# A nanobody against a WD40 repeat protein

## The starting interface

The starting design is a nanobody that meets its target, a WD40 repeat domain-containing protein from Caulobacteraceae, through CDR2, CDR3 and a short stretch of framework. All structures and binding changes here come from computational prediction, and none has been measured.

Target sequence: YKWGGSHTAVAWSPDGAFLITARQDNQLHGWRLTDVRDMRMGGYPSKIRNLAFLSKGQLLATPGAQGAVLWPFVGANGPMGREATEIGFDQSAMVALVAARPAHGRLVAGLDDGRVWVADPTAQGLDFVRADKGAAITALALSPDGRQVAWADEDGEAAVAEVGQ

Starting nanobody: QVQLVESGGGLVQAGGSLRLSCAASGRTSSINMMAWFRQAPGKEREFVAAVTWGGNTDYADSVKGRFTISRDNAKNTVFLQMNSLKPEDTAVYYCAAGRGRFIMLDEGTFKYWGQGTQVTVSS

Backbone model:
């Protein structure tokens, strides 16, 4: 498959049915692989630096906005004809990176003001694992069991925190 | 519930410019993204450009760098500045509106549509 433009991220859906790319012009561009039908998803105010599937592949989380953006990937059509939702909206910062595991419903966001939060998209509230503002988050990962978050920031600091069960 | 009215179409020489306008009326508080689509004779309707209420823009690759979408939220009006026009830009241009901030950029996702305005670019 071939497409134009500069890109910042790529991911398969966990079932292999979709390929999703993030473009430097703040769009998602993807394909359903069975028929090579392309999809474009828009509305982003900033760069989409990575992509993370969660909840058994039913949700794609992205950064690039003032909250984490969640696209539904359910059924044969995935996100086609659908809108995304946004969680953890805060007008004072952008989500720079997200992390998740496909088998889990836990979402982690690292912000450009250095904060890191954890959420379950089906529940209310955010749990901040790094609440104080500081250097922007530049790397983010959720452990395979979903119980630990690791991050790095622009000051060269790296850390790990527990995120519960 | 929402009515969209386009204006500004017409005949222009290749290399020229036009500015399209689309005014929204009715229950405009229910819309966020406004967009332009176009349809050339014998072709499917295609995405051109979109802008959210907050000002975030998306462009089709074929128009990027030549067209600029903007909006005046106080007047519920979206504009498409079309520069460096080519004969291939000849189409009926449609204004569209949708509710979401983050949506699929295809015609099936947009709920409200205008009647269209003709743009013809002569060589």
């Amino acid at each position: 498959y071939k497409w134009g433009g500069s890109h910042t991220a790529v991911a398969w859906s966990p079932d292999g049915a979709f390929l999703i790319t993030a473009r430097q012009d703040n769009q998602l561009h993807g394909w359903r692989l069975t028929d090579v039908r392309d999809m474009r998803m828009g509305g982003y105010p900033s760069k989409i630096r990575n992509l993370a599937f969660l909840s058994k592949g039913q949700l794609l989380a992205t950064p690039g906005a003032q909250g984490a953006v969640l696209w539904p990937f359910v059924g044969a059509n995935g996100p086609m004809g659908r809108e995304a939702t946004e969680i953890g909206f805060d007008q004072s910062a952008m989500v720079a990176l997200v992390a998740a595991r496909p088998a889990h419903g836990r979402l982690v966001a690292g912000l450009d003001d250095g904060r890191v939060w954890v959420a379950d998209p089906t529940a209310q509230g955010l749990d901040f694992v790094r609440a104080d503002k500081g250097a922007a988050i530049t790397a983010l990962a959720l452990s395979p069991d979903g119980r630990q978050v690791a991050w790095a920031d622009e000051d060269g600091e790296a850390a790990v925190a527990e995120v519960g069960q | 519930q929402v009515q969209l009215v386009e204006s500004g179409g017409g005949l222009v020489q290749a290399g020229g410019s036009l500015r399209l306008s689309c005014a929204a009326s009715g229950r405009t508080s229910s819309i966020n993204m406004m967009a332009w689509f176009r349809q050339a004779p014998g072709k499917e309707r295609e995405f051109v450009a979109a802008v959210t209420w907050g000002g975030n823009t998306d462009y089709a690759d074929s128009v990027k760098g030549r067209f600029t979408i903007s909006r005046d939220n106080a007047k519920n009006t979206v504009f498409l500045q079309m520069n460096s026009l080519k004969p291939e830009d000849t189409a009926v241009y449609y204004c569209a509106a949708g509710r979401g901030r983050f949506i699929m950029l295809d015609e099936g996702t947009f709920k409200y549509w205008g009647q269209g305005t003709q743009v013809t670019v002569s060589s």

Residues are numbered sequentially along each chain, without an antibody numbering scheme. In CDR2, T52, N56 and D58 lie against the target's G42 to P45 loop, and D58 also hydrogen bonds to target Q27. Framework D61 forms salt bridges with target R23 and R40, and framework K64 with target D25.

In CDR3, F102 sits among the target's G43, Y44, A65, V69, W71 and E86. Binder F102, I103 and L105 form backbone hydrogen bonds with target A84, G42 and R40, respectively.

Each step modifies the baseline, the best design up to that point, and is compared with it. Substitutions always refer to the nanobody.

## The charged flanks of CDR3

Step 1 is R101K+D106E. R101 forms a salt bridge with target E86, while D106 has no stable partner. The pair is predicted to be beneficial and enters the baseline. K101 preserves the bridge, and E106 reaches target R37 for a salt bridge and the G81 backbone for a hydrogen bond. Binder N56 also gains a hydrogen bond to the target's G43 backbone. Glutamate's extra length is a plausible explanation, though neither substitution is tested alone.

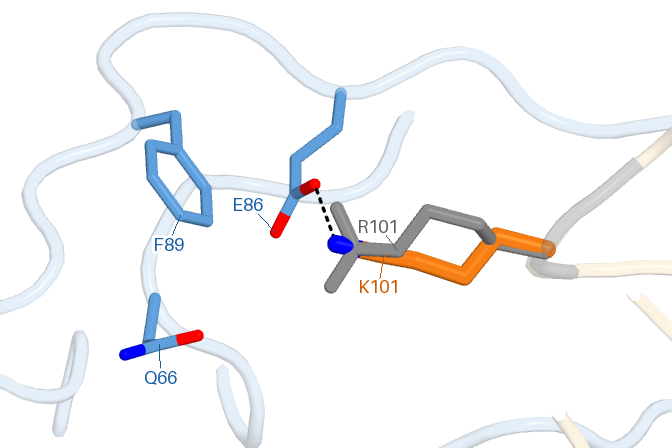
R101K near target Q66, E86 and F89, with the old side chain in gray, the new one in orange and target residues in blue. Dashes in these pictures mark polar contacts in a single prediction; a bond that most other predictions lack is treated as absent in the text.

Step 2, R99Y, replaces an arginine that only grazes target E83. It is predicted to be neutral, so R99 stays. Tyrosine makes equally marginal contact, suggesting that this side chain contributes little.

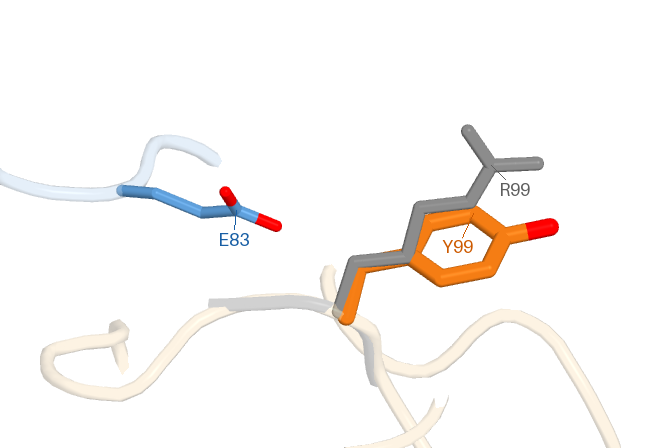
R99Y beside target E83.

## Contacts around the target's G42 and G43

Step 3 combines T52I+I103V. T52 rests against target G43, while I103 touches E83 and hydrogen bonds to G42, backbone to backbone. The variant is a poorer predicted binder and is discarded. I52 still meets G43, and V103 keeps the backbone bond but leaves E83. The hydrogen bonds from binder N56 to G43 and from D58 to Q27 disappear. A disturbed CDR2 may be the cause, but the two substitutions cannot be separated.

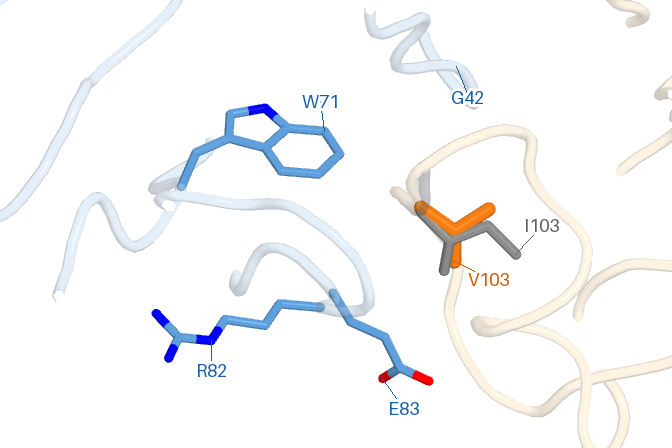
I103V with target G42, W71, R82 and E83.

In step 4, I103M alone changes the isoleucine that contacts target G42 and E83. This is predicted to improve binding, and M103 joins the baseline. Methionine retains only the G42 backbone bond, while neighboring F102 gains packing against target A84. An unbranched, flexible side chain may let the loop settle more closely.

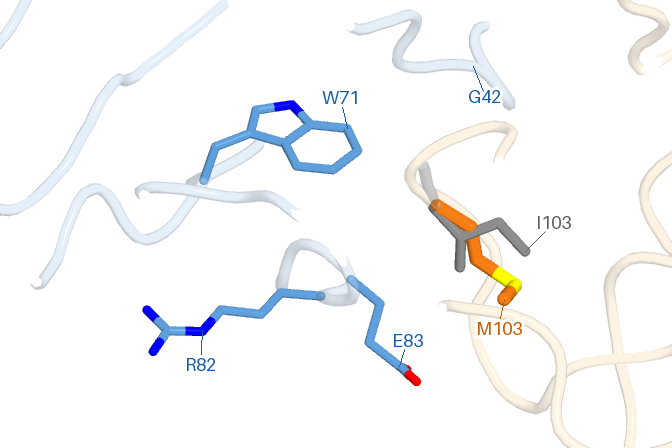
I103M with target G42, W71, R82 and E83.

Step 5 is D58P. The aspartate lies against target G42 and hydrogen bonds to Q27 and the G43 backbone. The variant is predicted to bind far more weakly and is rejected. Proline merely touches Q27. Binder N56 shifts its hydrogen bond from G43 to Y44 and leaves P45, and binder G100 loses a backbone bond to target E83. Proline cannot make the aspartate's polar contacts, and its rigid ring probably distorts CDR2.

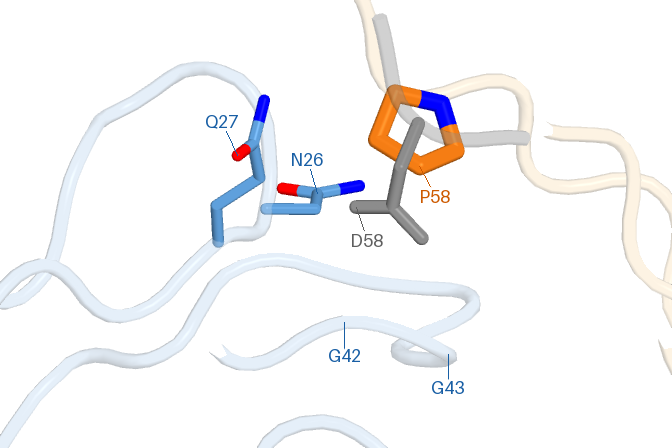
D58P among target N26, Q27, G42 and G43.

Step 6, L105I, alters a leucine that touches target Q27, R40, M41 and G42 and bonds to the R40 backbone. It is predicted to be deleterious, and leucine remains. Isoleucine keeps the R40 and G42 contacts but leaves Q27 and M41. Binder F47 now meets R40, while the D61–R40 salt bridge and the D58–Q27 and G100–E83 hydrogen bonds vanish. Branching at the beta carbon, next to the backbone, may fit poorly here.

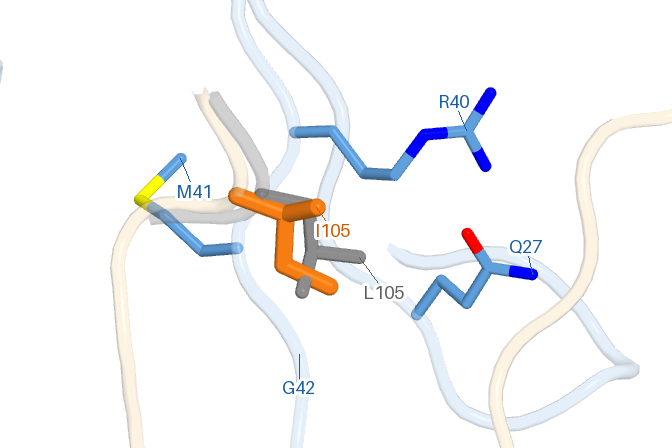
L105I against target Q27, R40, M41 and G42.

Step 7, D58E, lengthens the acid that contacts target Q27, G42 and G43. Despite the conserved charge, it is predicted to impair binding severely and is dropped. Glutamate keeps those contacts and adds a hydrogen bond to the Y44 backbone, but binder N56 loses its bond to G43 and L105 leaves M41. The longer chain may displace its neighbors, although the contacts hardly explain so large a penalty.

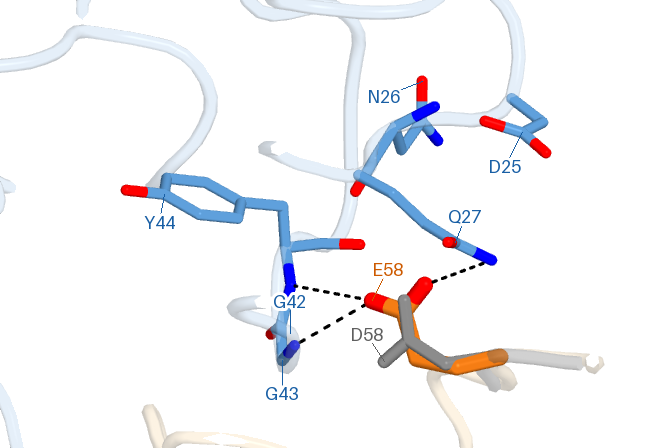
D58E with target D25, N26, Q27, G42, G43 and Y44.

## CDR3 along the target's P79 to R82 loop

Step 8 is M104V. The methionine spreads across target M39, M41, W71, P79 and M80, and its backbone bonds to that of R82. The variant is a better predicted binder and becomes the baseline. Valine keeps only W71, P79 and the R82 bond, and binder L105 leaves M41. Fewer contacts can evidently suffice: a compact side chain that favors an extended backbone may fit with less strain.

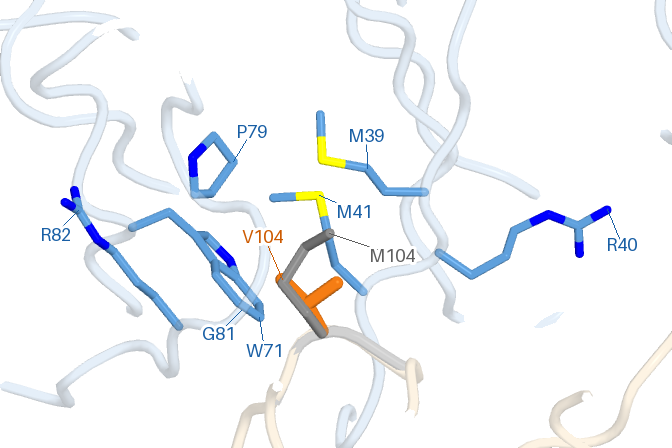
M104V among target M39, R40, M41, W71, P79, G81 and R82.

In step 9, T109N replaces a threonine lying against target G81 and R82. Binding is predicted to be weaker, so T109 is retained. Asparagine hydrogen bonds to the G81 backbone, and small gains appear at target Q27 and M80. However, the backbone bonds from binder F102 to A84 and V104 to R82 are lost. The new polar contact seems to come at the expense of CDR3's backbone pairing.

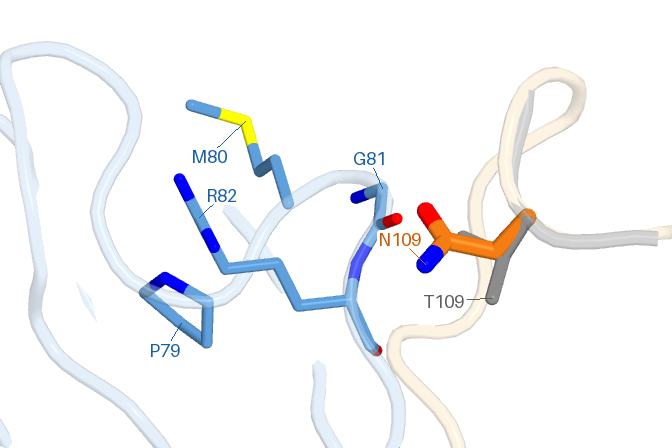
T109N beside target P79, M80, G81 and R82.

Step 10, V104Y, puts an aromatic ring in place of the valine touching target W71 and P79. This is predicted to be deleterious, and valine stays. Tyrosine keeps the R82 backbone bond and contacts M39, R40, P79 and M80, but misses W71, which both methionine and valine reach. The D61–R40 salt bridge and E106–G81 hydrogen bond also go. The ring is probably too bulky for this space.

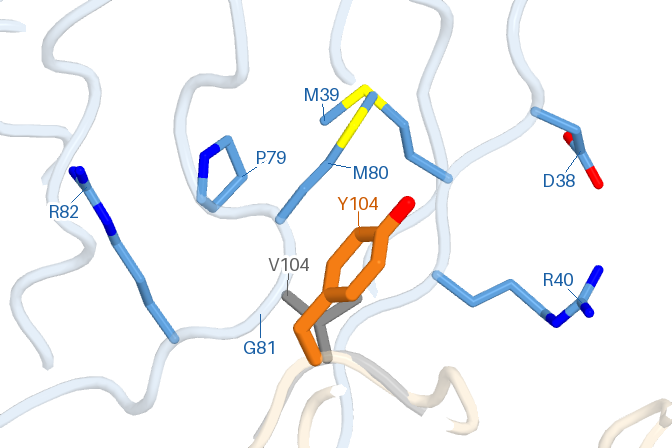
V104Y among target D38, M39, R40, P79, M80, G81 and R82.

## Where CDR2 and CDR3 meet

Step 11 tries L105I with V104 now in place, where the leucine touches target R40 and G42. It is predicted to impair binding and is not kept. Isoleucine makes the same direct contacts, but binder F47 again meets R40, D61 loses its bridge to R40, and D58 loses its Q27 hydrogen bond and G42 contact. The recurring pattern suggests that beta branching disrupts the surroundings of R40.

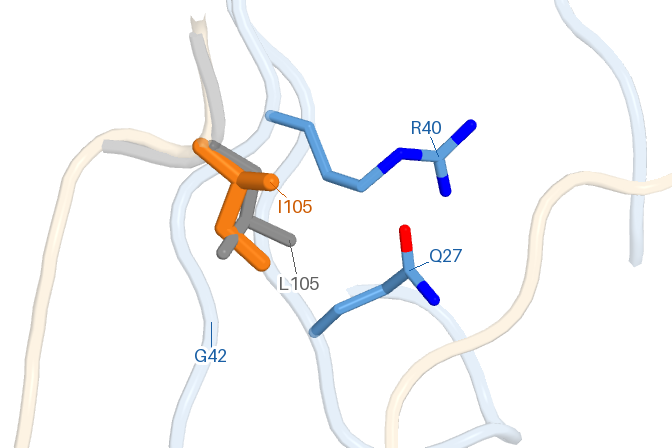
L105I with target Q27, R40 and G42.

Step 12 is N56L+L105V. N56 bonds to the target's G43 backbone and lies against Y44 and P45, while L105 contacts R40 and G42. The result is a much poorer predicted binder and is set aside. L56 touches only P45, and V105 holds R40 but leaves G42. Binder T52 and D58 both lose G43, with D58 forming a salt bridge to R40 instead. CDR2 appears to slip off the target loop, though either substitution could be responsible.

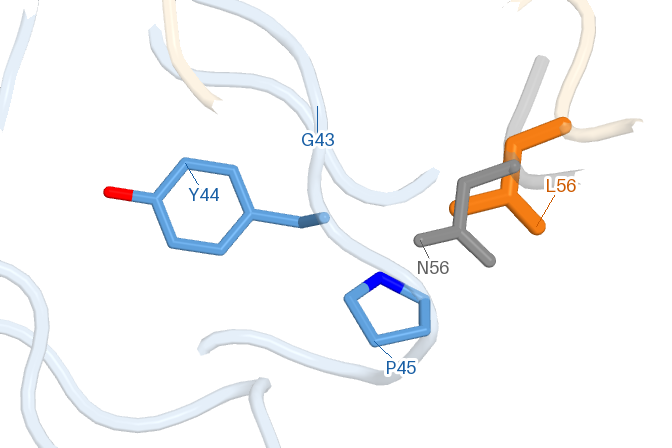
N56L near target G43, Y44 and P45.

## The start of CDR3

Step 13, R99K, changes an arginine that in this baseline forms a salt bridge with target E83. Predicted binding is essentially unchanged, and R99 remains. Lysine only brushes E83. Together with the tyrosine result, this suggests that the bridge is worth little.

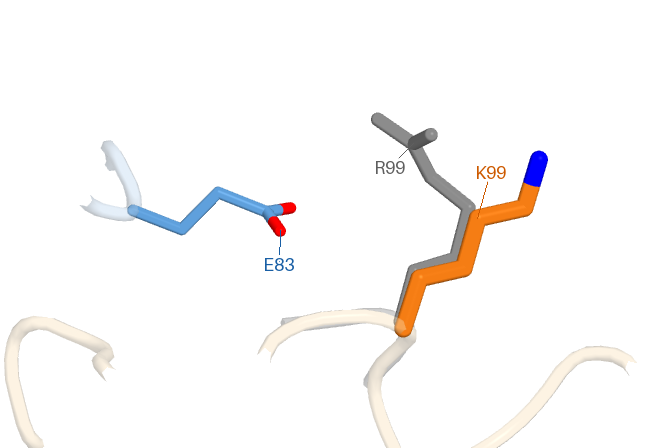
R99K beside target E83.

## CDR2 beside the target's Q27

Step 14 is D58Y, at the aspartate contacting target Q27, G42 and G43. The variant is predicted to bind more weakly and is rejected. Tyrosine hydrogen bonds to the backbones of N26, G43 and Y44 and lies against Q27, G42 and G43. Yet binder N56 loses G43 and Y44, and D61 loses its bridge to target R23. The large ring probably makes its contacts by crowding out others.

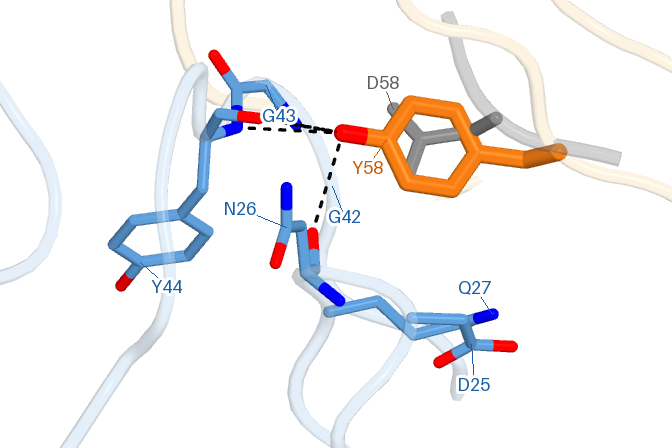
D58Y with target D25, N26, Q27, G42, G43 and Y44.

Step 15 applies D58E to the V104 baseline, where the aspartate has those same partners. It is predicted to be deleterious, though less severely than before, and D58 stays. Glutamate reproduces the aspartate's contacts, but the N56–G43 hydrogen bond disappears. Every replacement at position 58 shares this loss, suggesting that aspartate's short reach lets both residues engage G43.

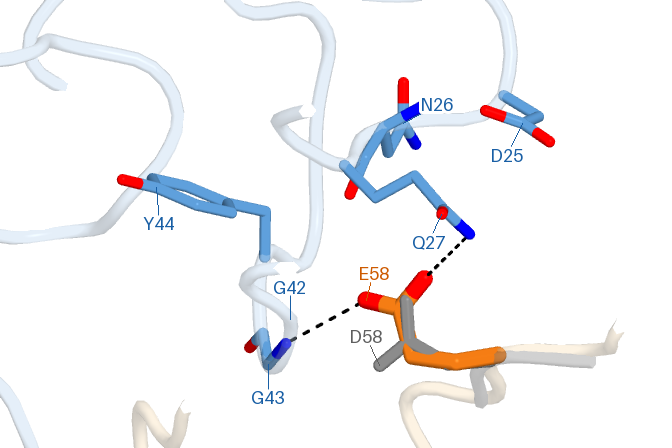
D58E alongside target D25, N26, Q27, G42, G43 and Y44.

## Positions facing the target's G42, G43 and E83

Step 16, G100L, adds a side chain to a glycine whose backbone hydrogen bonds to target E83. It is predicted to impair binding greatly and is discarded. The variant cannot be placed reliably on the target, so its contacts are unknown. The loop may need glycine's small size or its unusual backbone freedom.

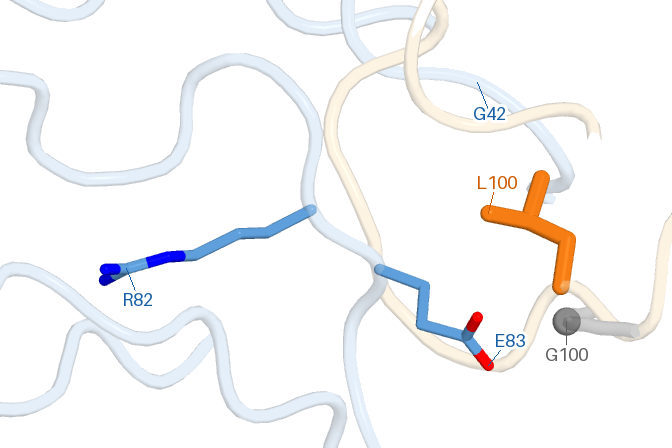
G100L laid onto the earlier design's pose, near target G42, R82 and E83.

In step 17, L105Y replaces the leucine against target R40 and G42. It is predicted to be neutral, so L105 remains. Tyrosine keeps these contacts and adds a hydrogen bond to the G43 backbone. Binder D58 loses its Q27 hydrogen bond and G42 contact, while binder Y59 gains a backbone bond to Q27. Gains and losses may cancel. Like leucine, tyrosine has no beta branch, so shape near the backbone seems to matter more than size.

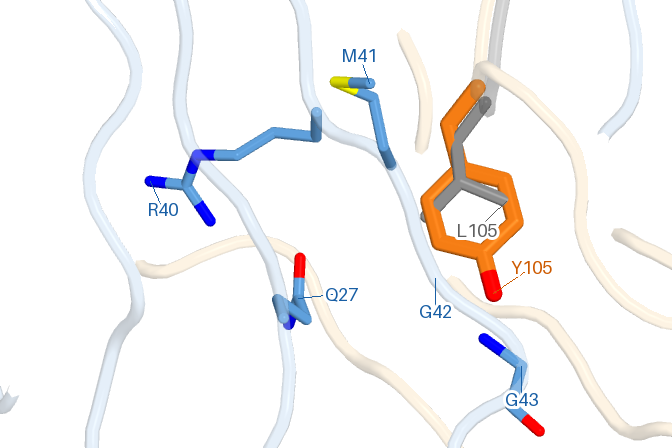
L105Y with target Q27, R40, M41, G42 and G43.

Step 18, T52L, changes the threonine resting on target G43. The variant is a poorer predicted binder and is not adopted. Leucine still touches G43 and binder Y59 gains a bond to Q27, but N56 leaves Y44 and D58 leaves G42. A larger hydrophobic side chain may push CDR2 away from the loop, which would also fit the result with T52I+I103V.

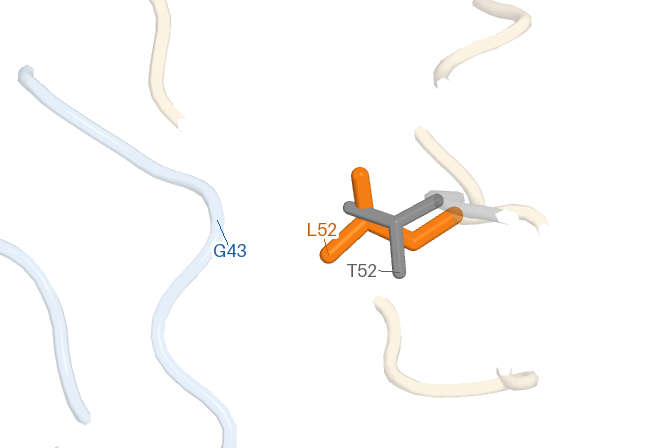
T52L against target G43.

## The resulting interface

The best design carries R101K+I103M+M104V+D106E. It is predicted to bind much more tightly than the starting nanobody, and its modelled interface is a confident one.

Final nanobody: QVQLVESGGGLVQAGGSLRLSCAASGRTSSINMMAWFRQAPGKEREFVAAVTWGGNTDYADSVKGRFTISRDNAKNTVFLQMNSLKPEDTAVYYCAAGRGKFMVLEEGTFKYWGQGTQVTVSS

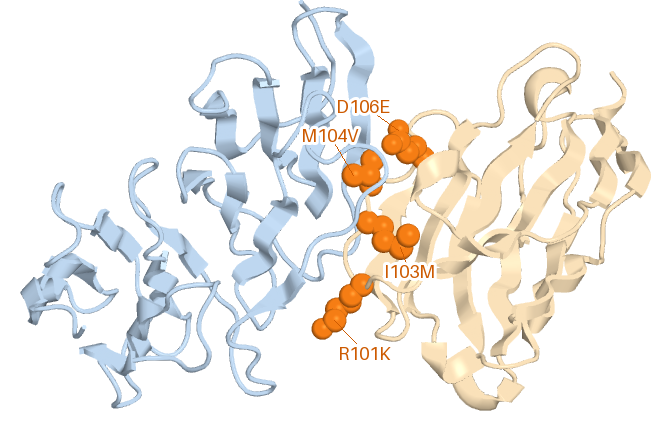
The whole final complex, with the target in pale blue, the binder in pale orange and side chains that differ from the start as orange spheres.

The predictions favor a CDR3 whose backbone pairs with the target's R40, G42, R82 and A84. Binder F102 makes the broadest contact, around target Y44, V69 and W71, although it is never varied. Around it, the preferred residues are glycine at 100, flexible methionine at 103, compact valine at 104, leucine or tyrosine at 105, and threonine at 109.

In CDR2, the predictions favor the short polar set T52, N56 and D58 against the target's G42 to P45 loop. Complementary charges surround this core: binder K101 meets target E86, E106 meets R37, D61 meets R23 and R40, and K64 meets D25. Position 99 tolerates arginine, lysine or tyrosine.

The changes to avoid, by these predictions, are added bulk at 52 or 100, a large aromatic at 104, beta branching at 105, asparagine at 109, and proline or longer side chains at 58. A new contact tends to be a poor trade when it displaces the hydrogen bonds and salt bridges around it.